Engineer: The target is an archaeal sulfotransferase family protein, or possibly one domain of it: MIVMILGMSKSGTTLAARTLDAAGINFSPEKKRADYPSCPYENLEGCRICMEQIEIDRKKSLYYPTKIKDSTRIVSYIKMRSKQDRNWGFKFPYLTFVYHIWKKYLPEDHIAIALKRTLEGLLWHYSKKGKIILTENKKQTILNIQEKYNNLIDNYGIPVIQFEDFINKGPIVLEKIIGRKLPDVRDGKKH

The starting minibinder is: GEEEEEEEISEEEVLEIADLFELIIEKGAAVFEIEQFFKEFIKFLAENGRLDPETAEEFIKKVEDVMDKYGDDDEKFIKEIKKVYKEVKKSIK

Co-folded model of the target and the binder:
């Protein structure tokens, strides 16, 4: 089983990866430190491949594939991960912008899942849980980037999980997609 | 597994994460994405004994102050974040 997790930062992608990793789907975060609150479950080689495939125009908040279309590293990466583990995943927010490239080289039976969060939830996070006032420019920047992620996710036609549903209902929101019972890791407790 | 095995963080792994952070900055990621990744990196260093916890708290505060002051000015934000990053690199054990 190969699982790809898409979505904007702070939309639950780490919680999803942690849940699936605890179920034996290896996300290989170079160090498996599930008791570290800052563990992102992001494989560094996969993250580098994503960053090499993306051009970013910060002034326009634009994320787009590089003009260089070299697939050699992505093919080698997928082979390496599949040789290491039968069940593996990859999670990195920037995968969202290049998933259409990765999809071509992934097995047709791979699972892709997207996480979304409400704008209110993102603003709550970036305001330090309401402790600071965000400027209108900061709010608009967050909204603009969220819209770019969500538009791509919608165009992919993959299953979407709302972060708010995930934190309230638990791993059952993933179980229908994965086809197995999953551990509950929401409050950092080990299982 | 009910318990996770504790593994020592290698210097190579620290350098790989640092290189990824530098690439995220160079590729022009949004300032709030840079802030979040940088704070996670600082916490990771502290949790793994590569950075003194009090110093890490000070660096996290500096990163947040840069975001508060310059979050609407990408060029100033990046300039100031790079200064904090240089200090963090010098402080890695």
């Amino acid at each position: 089983m190969i699982v790809m997790i898409l979505g904007m930062s702070k939309s639950g992608t780490t919680l999803a990866a942690r849940t699936l990793d605890a179920a034996g789907i290896n996300f290989s975060p170079e160090k498996k430190r599930a008791d570290y609150p800052s563990c992102p479950y992001e494989n560094l080689e996969g993250c580098r491949i994503c960053m090499e495939q993306i051009e970013i125009d910060r002034k326009k908040s634009l994320y787009y594939p590089t003009k260089i279309k070299d697939s050699t590293r992505i093919v080698s990466y997928i082979k390496m991960r599949s040789k290491q583990d039968r069940n593996w995943g990859f999670k990195f927010p920037y995968l969202t912008f290049v998933y259409h490239i990765w999809k071509k080289y992934l097995p047709e039976d791979h699972i892709a899942i997207a996480l979304k969060r409400t704008l209110e939830g993102l603003l709550w996070h970036y305001s330090k849980k309401g402790k600071i006032i965000l400027t209108e420019n900061k709010k608009q920047t967050i909204l603009n980037i969220q819209e770019k992620y969500n538009n791509l996710i919608d165009n992919y036609g993959i299953p979407v999980i709302q972060f708010e549903d995930f934190i309230n209902k638990g791993p059952i929101v993933l179980e229908k997609i994965i086809g197995r019972k999953l551990p509950d890791v929401r409050d950092g407790k080990k299982h | 597994g009910e318990e996770e095995e504790e593994e020592e963080i290698s210097e190579e792994e620290v350098l790989e994460i640092a290189d990824l952070f530098e690439l995220i900055i160079e590729k022009g990621a949004a300032v709030f994405e840079i802030e979040q990744f940088f704070k996670e990196f600082i916490k990771f260093l502290a949790e793994n004994g590569r950075l003194d916890p009090e110093t890490a708290e000070e660096f996290i505060k500096k990163v947040e102050d840069v975001m508060d002051k310059y979050g609407d000015d990408d060029e100033k934000f990046i300039k100031e974040i790079k200064k904090v990053y240089k200090e963090v690199k010098k402080s890695i054990k």

Analyst: All structures and effects on binding here are computed predictions, not measurements.

Engineer: Binder L20 rests on target C47, F32 sits among target M8, Y126, T141, I142 and I145, and M67's backbone hydrogen-bonds to target K138. Can L20→E, F32→Y and M67→D be regarded as beneficial?

Analyst: No, they are predicted to be severely detrimental. The model cannot place this binder reliably. Adding polarity to hydrophobic positions may be costly, but no single mutation can be blamed.

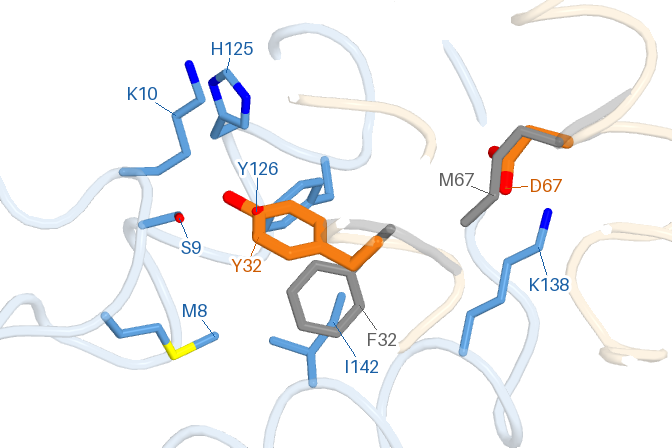
F32→Y and M67→D overlaid on the earlier pose near target Y126 and K138, with old side chains gray, new ones orange and target residues blue. These views use one predicted model apiece and draw its polar contacts as dashes; the text follows the consensus of the predictions, so the two can differ.

Engineer: Binder I9 lies against target R33, E64 salt-bridges to target K128, and D72 hydrogen-bonds to target T135. Do I9→T, E64→F and D72→V make a weaker binder?

Analyst: Not weaker, just about equivalent in the prediction, so the starting design stays. T9 and F64 only graze the target, while V72 leans on its K138. The lost polar contacts seem dispensable, unless effects cancel.

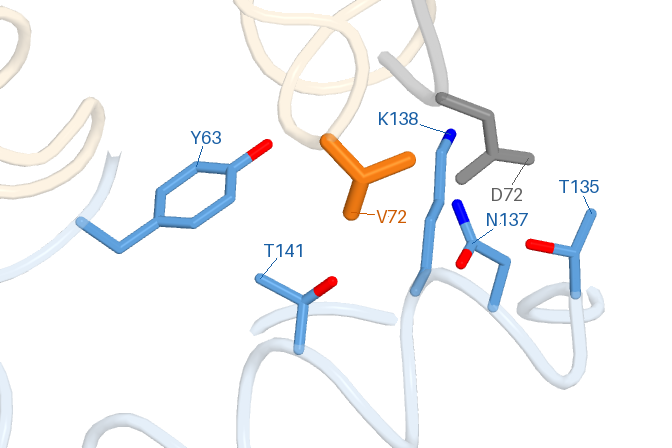
D72→V near target T135, N137 and K138.

Engineer: Binder E2 and E6 have no lasting target contact, and D74 lies against target R58. How does a design with E2→R, E6→F and D74→E rank against the running best?

Analyst: Level in predicted binding, so none is kept. R2 stays free, and F6 replaces I9 against target R33. E74 retains both the charge and the R58 contact, so the chemistry there probably changes little.

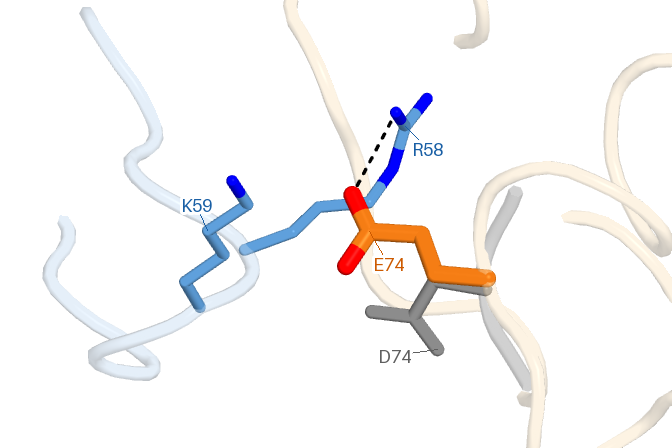
D74→E beside target R58 and K59.

Engineer: With D74→L alone, at that same contact with target R58, is binding tightened or loosened?

Analyst: Tightened, the model suggests, and this becomes the running best. L74 still lies against R58. Arginine has a hydrocarbon stem beneath its charged tip, and leucine may suit that stem better than an acid does.

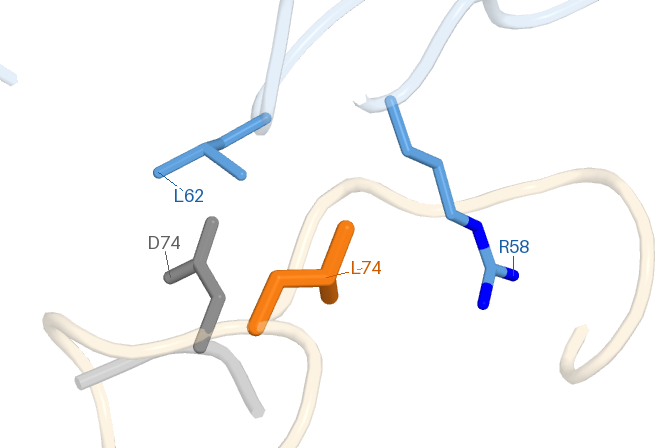
D74→L beside target R58 and L62.

Engineer: Binder I17 touches target L44, while D68 brushes target K128, I132 and K138. What's the effect of I17→V with D68→Q?

Analyst: Strongly positive for predicted binding, and both join L74 in the running best. V17 keeps the L44 contact, and Q68 only skims target I132. These contacts don't explain so large a gain, or show which mutation supplies it.

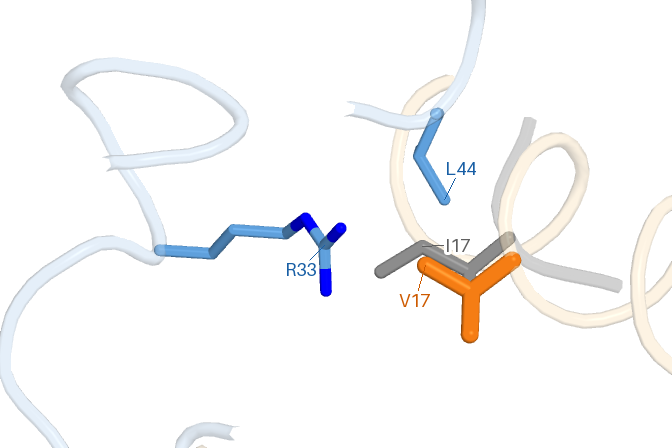
I17→V near target R33 and L44.

Engineer: Binder K82, in the fourth helix, has no stable contact with the target. Does K82→L improve binding?

Analyst: No, it makes predicted binding much worse. L82 doesn't engage the target either, so contacts offer no explanation. Perhaps the lysine supports the binder's own fold.

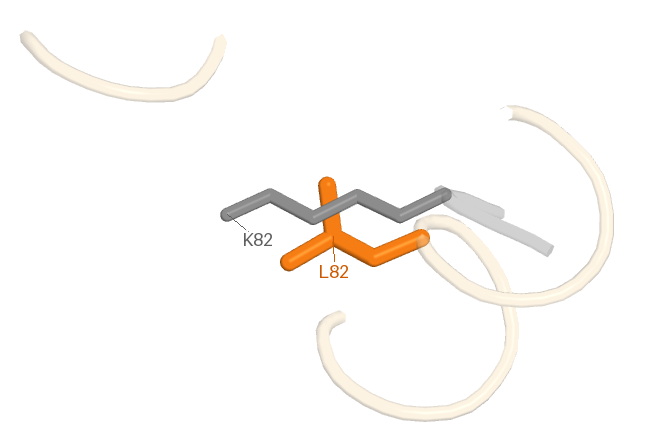
K82→L, with no target residue close enough to draw.

Engineer: Binder E26's backbone hydrogen-bonds to target R58. K27 lies on target M51 and bonds to the backbone of M51 and I54, while E64 now has no regular partner. Are E26→D, K27→I and E64→W beneficial?

Analyst: No, they are computed to be highly detrimental, with no dependable pose. Isoleucine cannot supply lysine's side-chain hydrogen bonds, a plausible cause, though the other mutations may contribute.

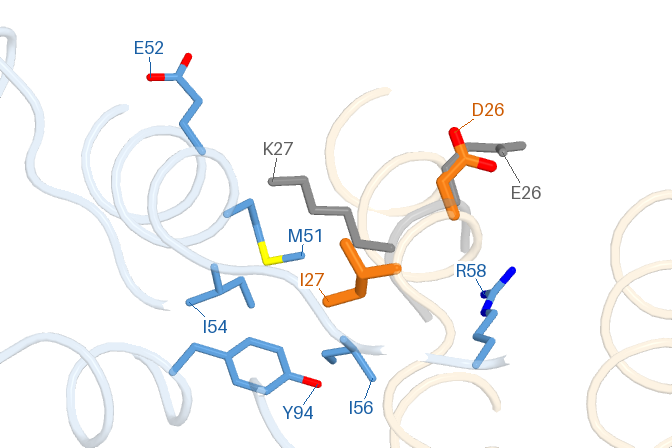
K27→I and E26→D overlaid on the earlier pose near target M51, I54 and R58.

Engineer: Binder F44 rests against target Y36. Does F44→W weaken binding?

Analyst: Yes, a weaker binder is predicted. W44 meets target P37 instead, and new contacts elsewhere don't compensate. The larger ring may fit poorly against Y36.

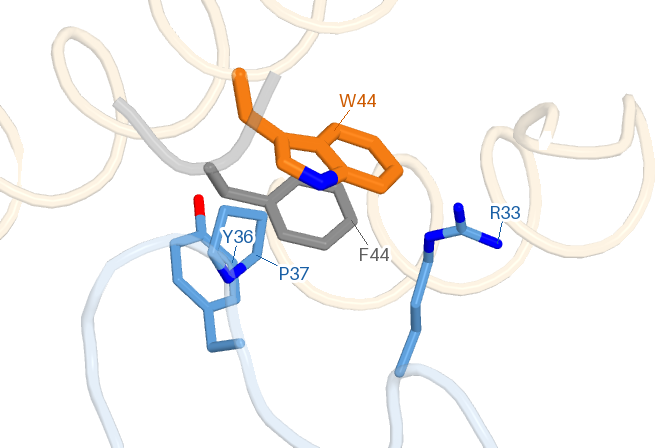
F44→W near target Y36 and P37.

Engineer: Binder I34, in the second helix, makes no persistent target contact. Where does I34→Q rank?

Analyst: Far below the running best in the prediction. Q34 also stays off the target, but binder I25 loses its backbone bond to target R58. Binder K39 approaches the like-charged target K128, while binder E75 gains a salt bridge to R58. A polar residue may disturb the helix packing that positions the interface.

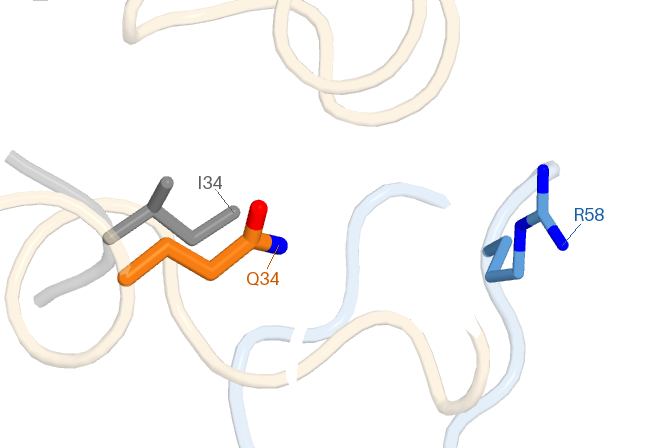
I34→Q with target R58.

Engineer: Binder L23 sits on target M51, and F44 on target Y36. With L23→E and F44→Y, is binding tightened or loosened?

Analyst: Greatly loosened, by the look of the prediction, which finds no convincing pose. A charge against methionine is a likely liability, but the added hydroxyl at 44 could matter too.

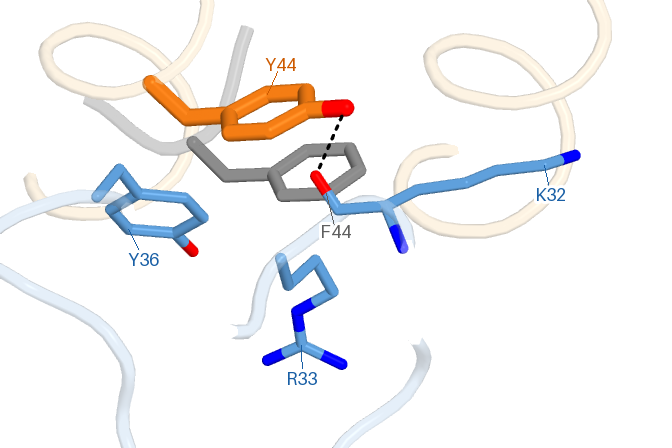
F44→Y near target R33 and Y36.

Engineer: Binder F32 nestles against target Y126, T141 and I142. What's the effect of F32→Y by itself?

Analyst: Sharply negative, as modelled. Y32 keeps those neighbours, though binder D72 loses a hydrogen bond to target N137. This largely hydrophobic pocket probably accommodates a hydroxyl poorly, which could also help explain the first design's result.

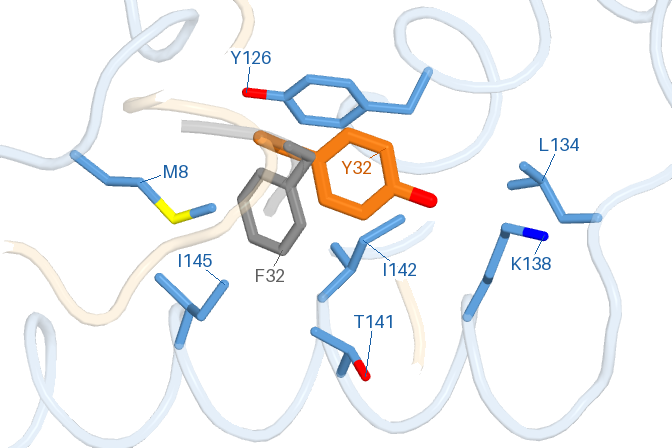
F32→Y among target Y126, T141 and I142.

Engineer: Binder F37 touches target F92, and K43 touches target S38. Do F37→Y and K43→E improve binding?

Analyst: No, predicted binding gets worse. Y37 leaves F92 for target Y36 and C39, hydrogen-bonding to Y36 and E42, while binder E43 loses hold of the target. The new bonds may not repay the lost packing, though the two mutations can't be separated.

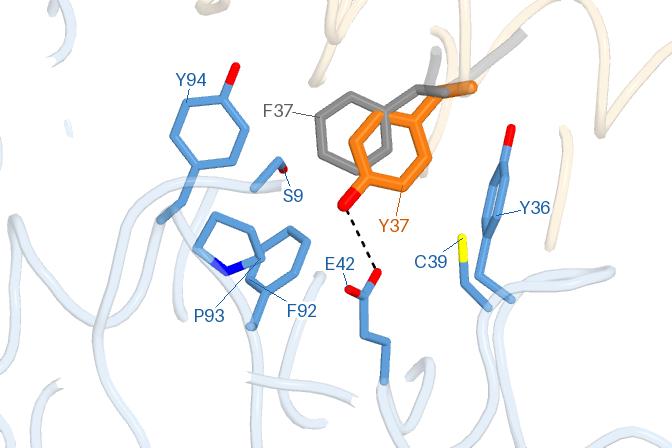
F37→Y near target Y36, E42 and F92.

Engineer: Binder G28, in a loop, now only grazes target I56 and R58, while E35 and P53 have no consistent target partners. Can G28→S, E35→M and P53→K be considered beneficial?

Analyst: Yes, they are predicted to be beneficial, and all three enter the running best. S28 hydrogen-bonds to target Y63 and Y94, and through its backbone to R58. M35 settles on target Y126 and I132, binder I24 gains target F92 and Y94, and K53 stays clear. Serine's hydroxyl and methionine's flexible, nonpolar chain both plausibly help, but neither is tested alone.

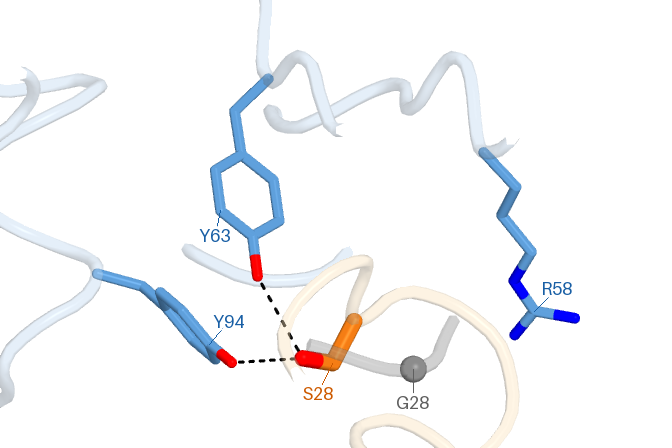
G28→S beside target R58, Y63 and Y94.

Engineer: Next door, binder A29 touches target S61 and Y63, with a backbone hydrogen bond to Y63. Does A29→P make a weaker binder?

Analyst: Yes, much weaker in the model. P29 keeps only S61, and binder S28 and E33 also lose their bonds to Y63. Proline lacks a backbone NH and restricts the loop's shape, which probably unravels this network.

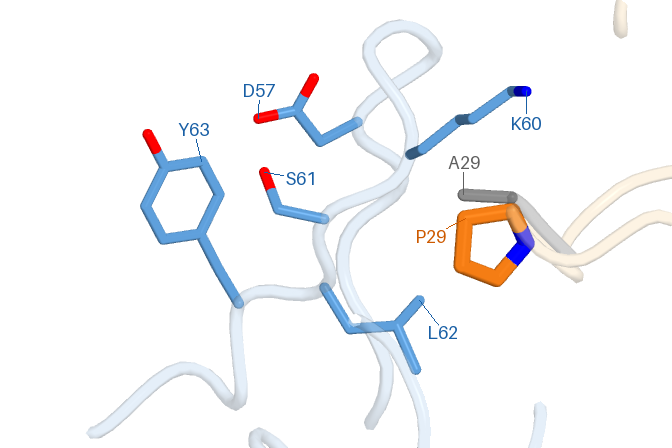
A29→P near target S61 and Y63.

Engineer: Binder E47 lies along target Y36, P37 and S38, hydrogen-bonding to the side chain and backbone of S38. How does E47→M rank?

Analyst: Far below the running best in computed binding. M47 touches target R33 and Y36, but the S38 bonds vanish, as does binder K43's contact there. This target loop seems to need the carboxylate's hydrogen bonds, which methionine cannot reproduce.

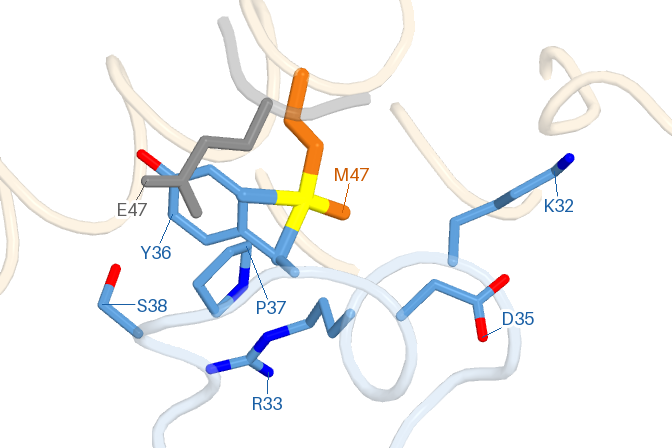
E47→M near target R33, Y36 and S38.

Engineer: Binder I9 rests on target R33, D19 brushes target R48, and K43 meets target S38. Do I9→D, D19→Y and K43→S tighten or loosen binding?

Analyst: They loosen it, going by the prediction. Y19 gains packing against R48, but D9 disengages, S43 scarcely reaches S38, and binder I24 loses target F92 and Y94. The losses probably outweigh the gain, with no clear single culprit.

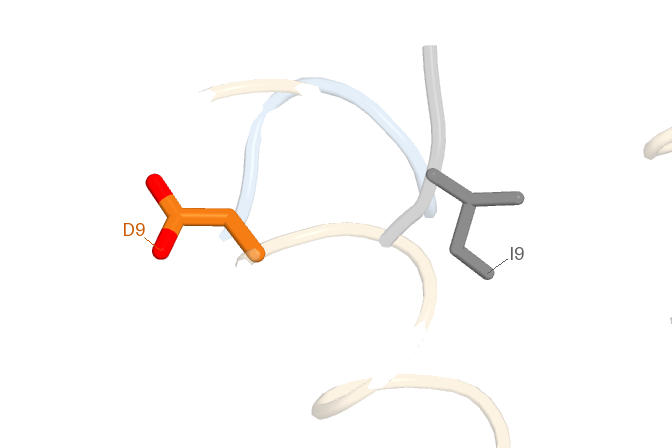
I9→D, with the old binder overlaid on the new pose and no target residue close enough to draw.

Engineer: Binder L20 sits on target C47, and F37 now touches target F92, P93 and Y94. What's the effect of L20→T with F37→W?

Analyst: Strongly negative for expected binding. T20 only skims its target neighbours, and W37 meets target E42 and F92 but loses P93 and Y94. Threonine may be too small, tryptophan too bulky, or both.

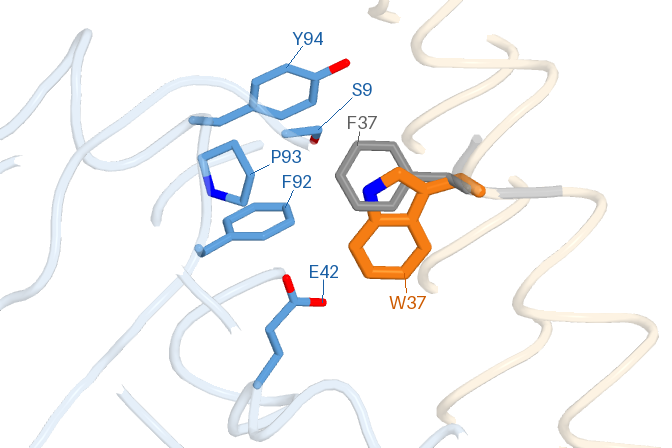
F37→W near target E42, F92, P93 and Y94.

Engineer: Which design is best overall?

Analyst: The one carrying I17→V, G28→S, E35→M, P53→K, D68→Q and D74→L. It has a confidently modelled interface and is predicted to bind far better than the start: GEEEEEEEISEEEVLEVADLFELIIEKSAAVFEIMQFFKEFIKFLAENGRLDKETAEEFIKKVEDVMQKYGDDLEKFIKEIKKVYKEVKKSIK

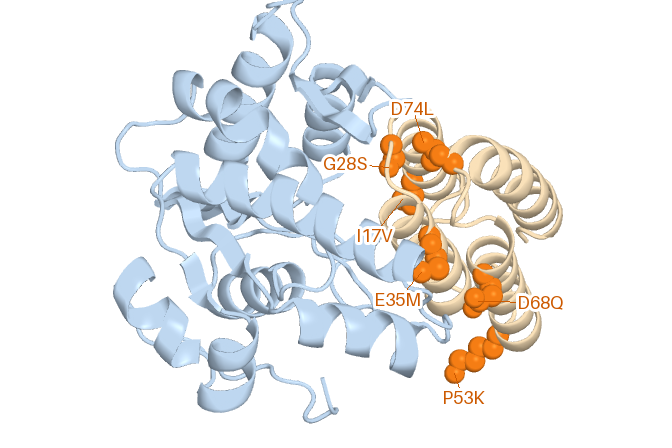
The final complex, with the target pale blue, the binder pale orange and side chains that differ from the start as orange spheres.

Engineer: What does this target want from a binder?

Analyst: The predictions favor well-fitted hydrophobic side chains: binder F32 against target Y126 and I142, F44 against target Y36, and L74 against target R58. Evidence from grouped mutations also supports binder L20 and L23 on target C47 and M51, F37 on target F92, and M35 on target Y126 and I132. V17 and Q68 are favored as a pair.

The favored polar anchors are binder E47 at target S38 and the loop holding S28 and A29 at target R58, Y63 and Y94, probably helped by binder K27 bonding to the target's backbone.

The predictions argue against a hydroxyl on the ring at binder position 32, tryptophan at 44, proline at 29 and methionine at 47, and less certainly against polar residues at 20 or 23 and larger rings at 37. They also favor keeping binder I34 and K82, although neither steadily touches the target.